Antibody substitutions against the Arabidopsis protein At4g17700

The target was the uncharacterized Arabidopsis thaliana protein At4g17700, with the modelled sequence: MEEYEFLVRVREAGGFDIEHLMDTKPSSCVIGCREFDNNDDYNAHIVLFARMGIHKYNMIQGTNLQLSCVEKYNYRSPRVYSAFYITLIAKDPDACNSLVTFQTRVVEEGFNMTKLSCNIARPKPGPQENAALPRHSVDLEPVDVFYKGSLPEWPPEDAFNDNI

The starting binder was an antibody Fv, with a heavy chain (HC) and a light chain (LC): VH: EVQLVESGGGVVQPGRSLRLSCSASGFRFSDWAMSWVRQAPGKGLEWVAYIKYMGSNKYYADSVKGRFTISRDNSKNTLFLQMDSLRPEDTGVYFCARERDYDWFDYWGQGTPVTVSS VL: DIQMTQSPSSLSASVGDRVTITCRASQGIYSWLTWYQQTPGKAPKLLIYDASTLETGVPSRFSGSGSGTDYTFTISSLQPEDIATYYCQQYYELPYTFGQGTKLQIT

Predicted complex (target, then binder):
């Protein structure tokens, strides 16, 4: 399968549920699927990105969703940026603490996280509606505007500190 | 600052060849995919060809397949377009543009004019 | 191939006016769309990517929106330096395709 044809199938699937495509992935594609693992050194960054998506959604929609856990993430990392498609469970206090599967896309540009943007932040759509939804389910502002104040709470740094 | 400078355009008769060059500076050229995009006089933009960072993946618009060859020399920060069997409909300004691997074009050169006429 | 249809082909407006340009794709492109500005005699310049995200250094009077097949580009308060031709482009799949352009003039 040609690289661009594979990318079209990933884009058609929305980027979040692509495990079924991975058997056909060309070796030239820099795309990975990861189950979330609290012991992974990158998991603090994924939790940050998940909280960014929820917070942006809450600001725009006037909701109060809270991160319950991250389930999985997919990434695409061409040389000059990384895009993360994160699937998480949010709790909605305003709906009797019901659980909502939630999707967010965060893009990291440059070295040292010099620019972050959140392009998708939404409750997971129903199966028939997934391919018809816009890539941007909310009107998005630049991440630096979003984080003029304090960032979302981080896991304690020593919780992930190891002497590797 | 990012700079892209095209050269090698000119006036040629149908059936002849031209080789365009695009000199890149102000960024790490070998990290970026590149494309050629053309614009016929008074007309819109048409994508022509794409080449990946190390030159391994190349794609062409159907209108130029078999006639045009895209290439790059990363040691010289230079992108090329070899245009063979030129036709009058190939007339236009040819831009080189950089992209982030099948994404948008964030910087464009100023273009080099190509005229194919008898 | 995905055809991109821009509307209008040309328009004239006064400084300070709100300007709206539309772009319709022949199939869903899932917001994989850019807007470019091309001033006469110059190269295109990226304004907006991902349908709605402003490129660094682009004035906030420019905005984009839309989903599926229908996308909109807006200048909230037209300035004299905004005289240009504007193009949408899909990058959902190869071949990349552009709208035919919208020529903007100030009266």
């Amino acid at each position: 399968m040609e690289e661009y044809e594979f990318l079209v199938r990933v884009r058609e699937a929305g980027g979040f549920d692509i495990e079924h495509l991975m058997d056909t992935k060309p070796s030239s594609c820099v795309i990975g699927c990861r189950e979330f693992d609290n012991n992974d050194d990158y998991n603090a960054h994924i939790v940050l990105f998940a909280r960014m998506g929820i917070h942006k959604y809450n600001m725009i929609q006037g909701t109060n969703l809270q991160l319950s856990c991250v389930e999985k993430y997919n990434y695409r990392s061409p040389r000059v940026y990384s895009a993360f498609y994160i699937t998480l469970i949010a709790k909605d206090p305003d709906a009797c603490n019901s659980l909502v599967t939630f999707q967010t896309r965060v893009v990291e540009e440059g070295f040292n996280m010099t620019k972050l943007s959140c392009n998708i932040a939404r409750p997971k759509p129903g199966p028939q509606e997934n391919a018809a939804l816009p890539r941007h389910s909310v009107d998005l502002e630049p991440v630096d505007v979003f984080y003029k104040g304090s960032l979302p709470e981080w896991p304690p740094e020593d919780a992930f500190n190891d002497n590797i | 600052e990012v700079q892209l400078v095209e050269s090698g355009g000119g006036v040629v008769q149908p059936g002849r060849s031209l080789r365009l060059s695009c000199s890149a500076s102000g960024f790490r050229f070998s990290d970026w995919a590149m494309s050629w995009v053309r614009q016929a006089p008074g007309k819109g933009l048409e994508w022509v060809a794409y080449i990946k960072y190390m030159g391994s993946n190349k794609y062409y618009a159907d209108s130029v397949k078999g006639r045009f060859t895209i290439s790059r020399d990363n040691s010289k920060n230079t992108l090329f377009l070899q245009m063979d069997s030129l036709r009058p409909e190939d007339t236009g300004v040819y831009f080189c543009a950089r992209e982030r691997d099948y994404d948008w074009f964030d910087y464009w050169g100023q273009g080099t004019p190509v005229t194919v006429s008898s | 191939d995905i055809q991109m249809t821009q509307s209008p082909s040309s328009l004239s407006a006064s400084v300070g006016d709100r300007v709206t340009i539309t772009c319709r794709a022949s199939q869903g492109i899932y917001s994989w769309l850019t807007w470019y500005q091309q001033t006469p005699g110059k190269a295109p310049k990226l304004l907006i990517y991902d349908a709605s995200t402003l490129e660094t250094g682009v004035p906030s009077r420019f905005s984009g929106s839309g989903s599926g097949t229908d996308y909109t580009f807006t200048i909230s308060s037209l300035q004299p330096e905004d005289i240009a031709t504007y193009y949408c482009q899909q990058y959902y799949e190869l071949p990349y395709t552009f709208g035919q352009g919208t020529k903007l003039q100030i009266t």

The site combined a target helix carrying Glu3, Tyr4, Leu7, Val8, Arg11 and Glu12 with the stretch from Arg76 to Tyr81 and a loop around Arg135. The HC covered the start of the helix and the Arg76 stretch, while the LC lay mainly over the later turns of the helix and Arg135. Numbering is sequential along each chain, and residues without an HC or LC label belong to the target. All structures and binding changes were computed by structure prediction, and none was measured.

The first step, HC M54V in CDR-H2, had a negative predicted effect. Methionine had only grazed Arg79, and valine did the same, so the local contacts did not explain the drop. Farther off, HC Tyr102 lost a backbone hydrogen bond to Arg11. The starting design remained the running best.

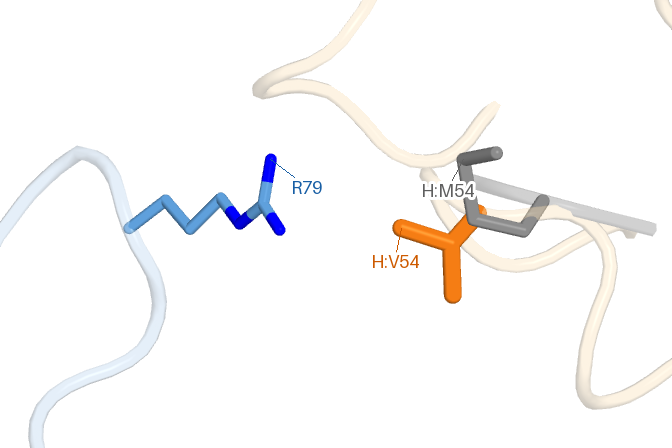
HC M54V beside target Arg79, with the old side chain in gray, the new one in orange and the target in blue. Here and below, any dashes link polar atoms that lie close in one sampled model; the text goes by what most predictions agree on, which may be fewer bonds.

HC Y59D, in the same loop, scored far below the running best. HC Tyr59 had hydrogen-bonded to Glu2 and rested against Tyr4, and with aspartate the antibody could not be placed reliably. The likely cost was exchanging a ring for a negative charge near Glu2 and Glu3.

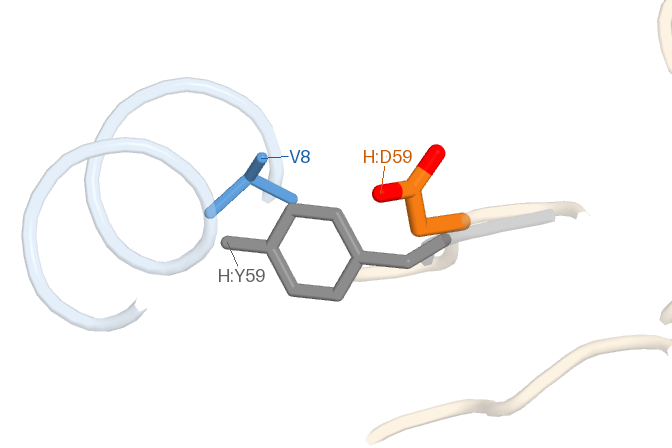
HC Y59D with target Val8, the old binder overlaid on the new pose.

HC Y53V, also in CDR-H2, was predicted to be strongly deleterious. The tyrosine had lain against Arg79, and the variant had no dependable binding mode. An aromatic ring offers arginine a broad, flat surface, which the short, branched valine probably could not supply.

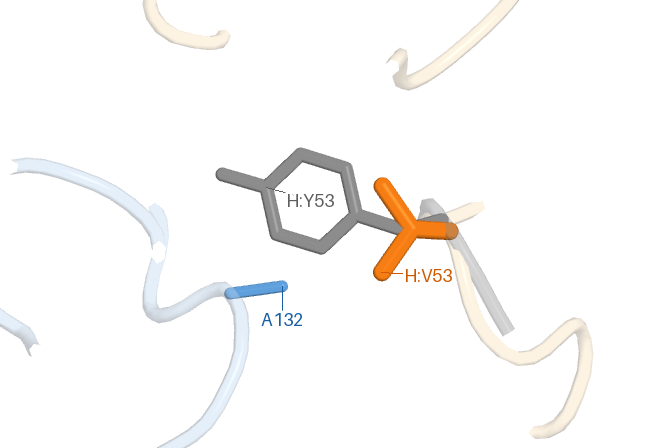
HC Y53V with target Ala132, the old binder overlaid on the new pose.

With HC M54E, predicted affinity was higher, and the variant became the running best. Where methionine had only brushed Arg79, glutamate lay against it and formed a salt bridge, although LC Asp50 lost its bridge to Arg105. Charge complementarity plausibly explained why glutamate helped where valine had not. The new bridge came and went in later models, so it may have been a loose attraction.

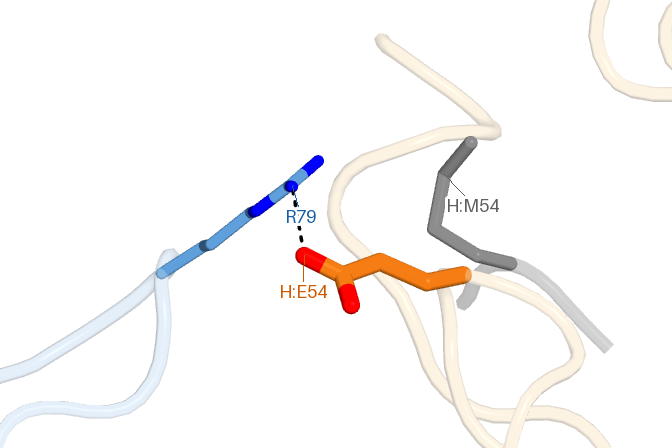
HC M54E with target Arg79.

LC W32Y, in CDR-L1, was predicted to be beneficial and was carried forward with HC Glu54. Tryptophan had touched Arg11 and Arg135, whereas tyrosine here kept only Arg11, and other LC contacts with the Arg135 loop also thinned. The smaller ring may have fitted more easily, but the contacts did not account for the gain.

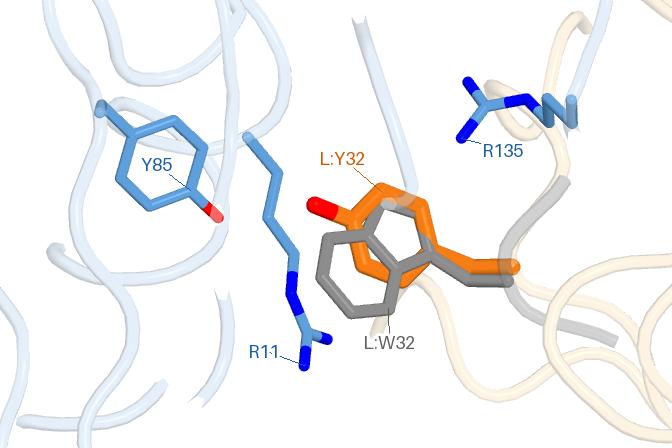
LC W32Y with target Arg11, Tyr85 and Arg135.

The next step paired HC W32E in CDR-H1 with LC Y30Q in CDR-L1, and the predicted effect was strongly negative. HC Glu32 still met Val80, but set a charge against that nonpolar side chain. LC Gln30 traded the tyrosine's contact with Glu12 for a hydrogen bond to the Arg11 backbone. The antibody also shifted, losing the hydrogen bond from the HC Ser30 backbone to Arg79. Either ring removal could have been responsible.

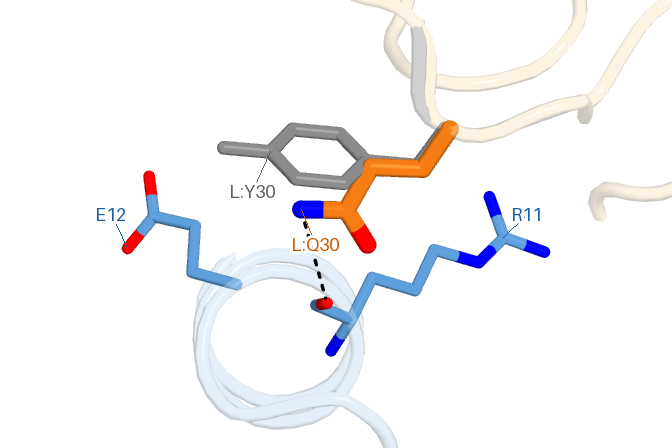
LC Y30Q with target Arg11 and Glu12, the old binder overlaid on the new pose.

HC K52M, in CDR-H2, was expected to be a much weaker binder. The lysine had made a salt bridge with Glu3 and a hydrogen bond to the Ser28 backbone, and without it the placement became uncertain. Methionine has a similar length but no charged amino group, which suggested that this group was what mattered.

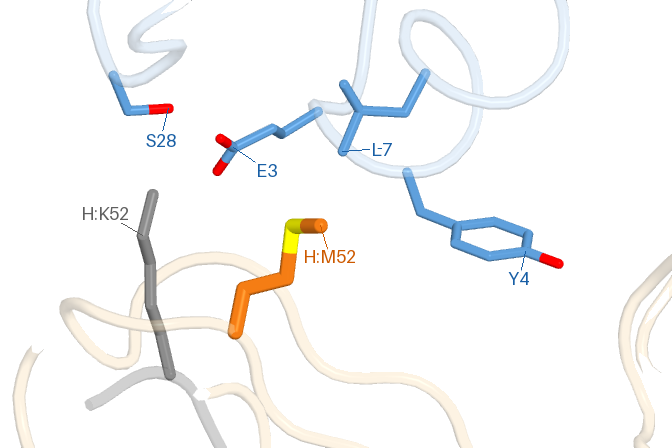
HC K52M with target Glu3, Tyr4, Leu7 and Ser28.

HC D103Q in CDR-H3, together with LC Y30S, scored far below the running best. Glutamine preserved the hydrogen bond to Tyr81 but gave up the aspartate's salt bridge with Arg11. Serine lost the tyrosine's contact with Glu12 and only skimmed Ala132 and Arg135. The effects could not be separated, though this was another poorly scoring pair that removed LC Tyr30.

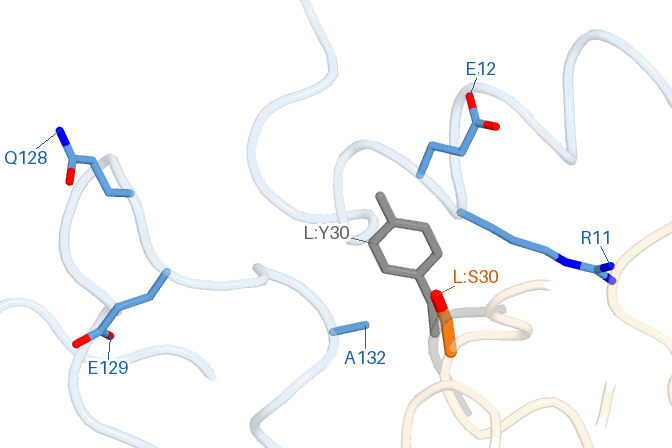
LC Y30S with target Arg11, Glu12 and Ala132.

Predicted affinity was lower with LC Y92N, in CDR-L3. Its backbone hydrogen bond to Arg11 survived, as such bonds can when a side chain changes, but the ring's contact with Val8 and Arg11 disappeared. That cover over the helix probably mattered, although LC Asp50 also lost its salt bridge with Arg135.

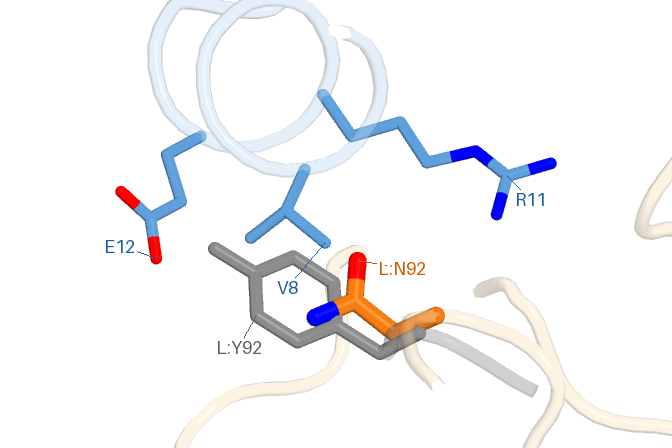
LC Y92N with target Val8, Arg11 and Glu12.

HC D103E, combined with LC E93N in CDR-L3, scored slightly above the running best, and both substitutions were kept. The longer HC Glu103 retained the hydrogen bond to Tyr81 and also leaned on that residue, while losing the Arg11 salt bridge. LC Asn93 settled against Val8, which glutamate had hardly reached. Neither could be credited alone, but the result suggested that the Arg11 bridge was dispensable.

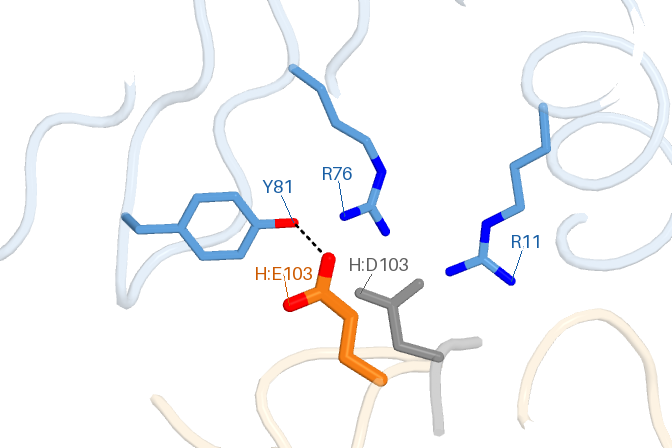
HC D103E with target Arg11, Arg76 and Tyr81.

HC E54R with the reversion LC N93E was predicted to be strongly deleterious. In the running best, HC Glu54 had sat loosely by Arg79 and LC Asn93 against Val8, whereas the variant gave no trustworthy complex. Since earlier designs had tolerated LC Glu93, repulsion between HC Arg54 and Arg79 was the likelier cause, though it was not tested alone.

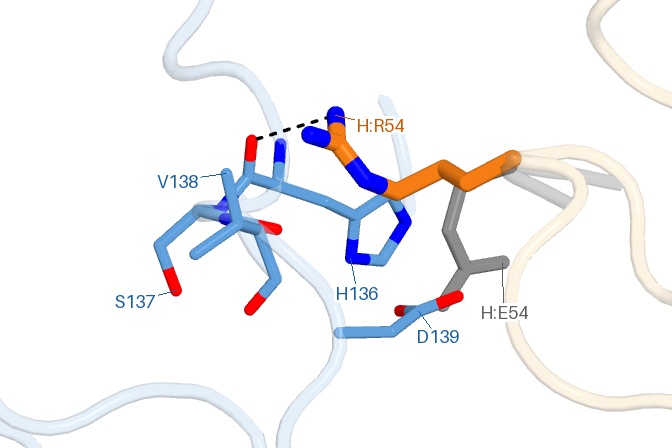
HC E54R with target His136 to Asp139, the old binder overlaid on the new pose.

LC D50S, in CDR-L2, was predicted to be neutral and was not kept. Aspartate had formed a salt bridge with Arg135 and touched His136, while serine made no lasting contact. Bridges appeared from HC Glu54 to Arg79 and from HC Glu103 to Arg76, so the loss may have been offset, or small to begin with.

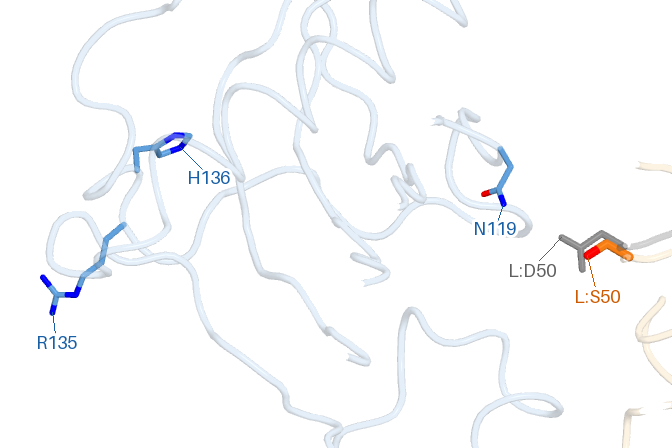
LC D50S with target Asn119, Arg135 and His136.

HC Y59M in CDR-H2 plus HC Y102K in CDR-H3 gave a much lower predicted affinity. HC Tyr59 had covered Glu2 and Tyr4, and HC Tyr102 had lain across Glu3, Tyr4 and Leu7 while hydrogen-bonding to Glu3. No convincing arrangement emerged without them. Flexible side chains probably replaced these rings poorly, but each substitution's share was unknown.

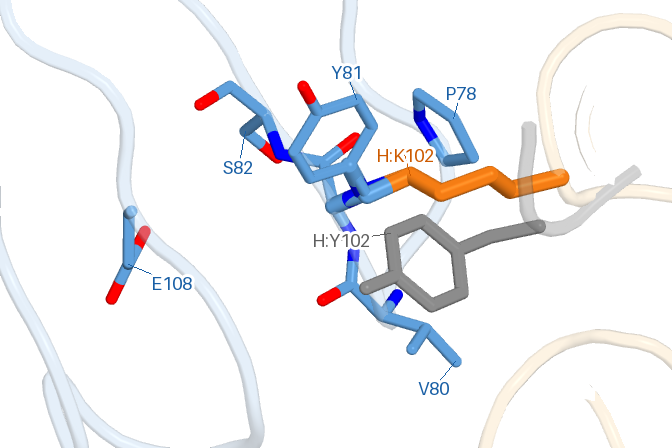
HC Y102K with target Pro78, Val80 and Tyr81, the old binder overlaid on the new pose.

HC R100M, in CDR-H3, scored about level with the running best, which stayed unchanged. Methionine kept the arginine's contact with Val80 and Tyr81 but lost the salt bridge with Glu109. A long side chain thus seemed more important here than a charge, although new salt bridges elsewhere may have compensated.

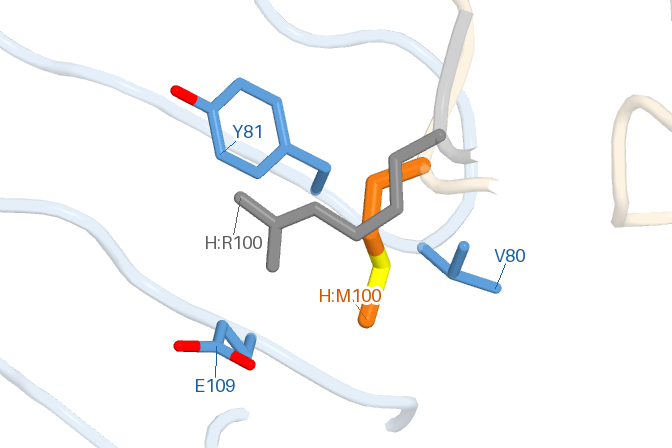
HC R100M with target Val80, Tyr81 and Glu109.

The best design overall carried HC M54E, HC D103E, LC W32Y and LC E93N. It had a confidently modelled interface and was expected to be a much stronger binder than the start. Its sequence was: VH: EVQLVESGGGVVQPGRSLRLSCSASGFRFSDWAMSWVRQAPGKGLEWVAYIKYEGSNKYYADSVKGRFTISRDNSKNTLFLQMDSLRPEDTGVYFCARERDYEWFDYWGQGTPVTVSS VL: DIQMTQSPSSLSASVGDRVTITCRASQGIYSYLTWYQQTPGKAPKLLIYDASTLETGVPSRFSGSGSGTDYTFTISSLQPEDIATYYCQQYYNLPYTFGQGTKLQIT

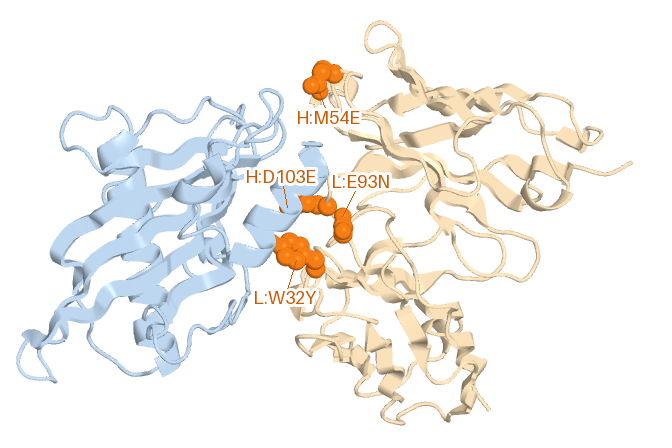
The whole final complex, with the target in pale blue, the binder in pale orange and side chains differing from the start as orange spheres.

Taken together, the predictions favored aromatic side chains over the helix and around Arg79. Single substitutions supported tyrosine at HC 59 against Glu2 and Tyr4, at HC 53 against Arg79, and at LC 92 against Val8 and Arg11, and preferred it to tryptophan at LC 32. The case for HC Tyr102, HC Trp32 and LC Tyr30 rested only on paired changes, as did the slight preference for HC Glu103 and LC Asn93.

The predictions also favored matched charges in CDR-H2, with lysine at HC 52 facing Glu3 and glutamate at HC 54 near Arg79, whereas the charges at HC 100 and LC 50 were individually replaceable. The changes they argued against were exchanging interface rings for small or charged side chains, removing the positive charge opposite Glu3, and probably placing like charges beside Glu2 or Arg79.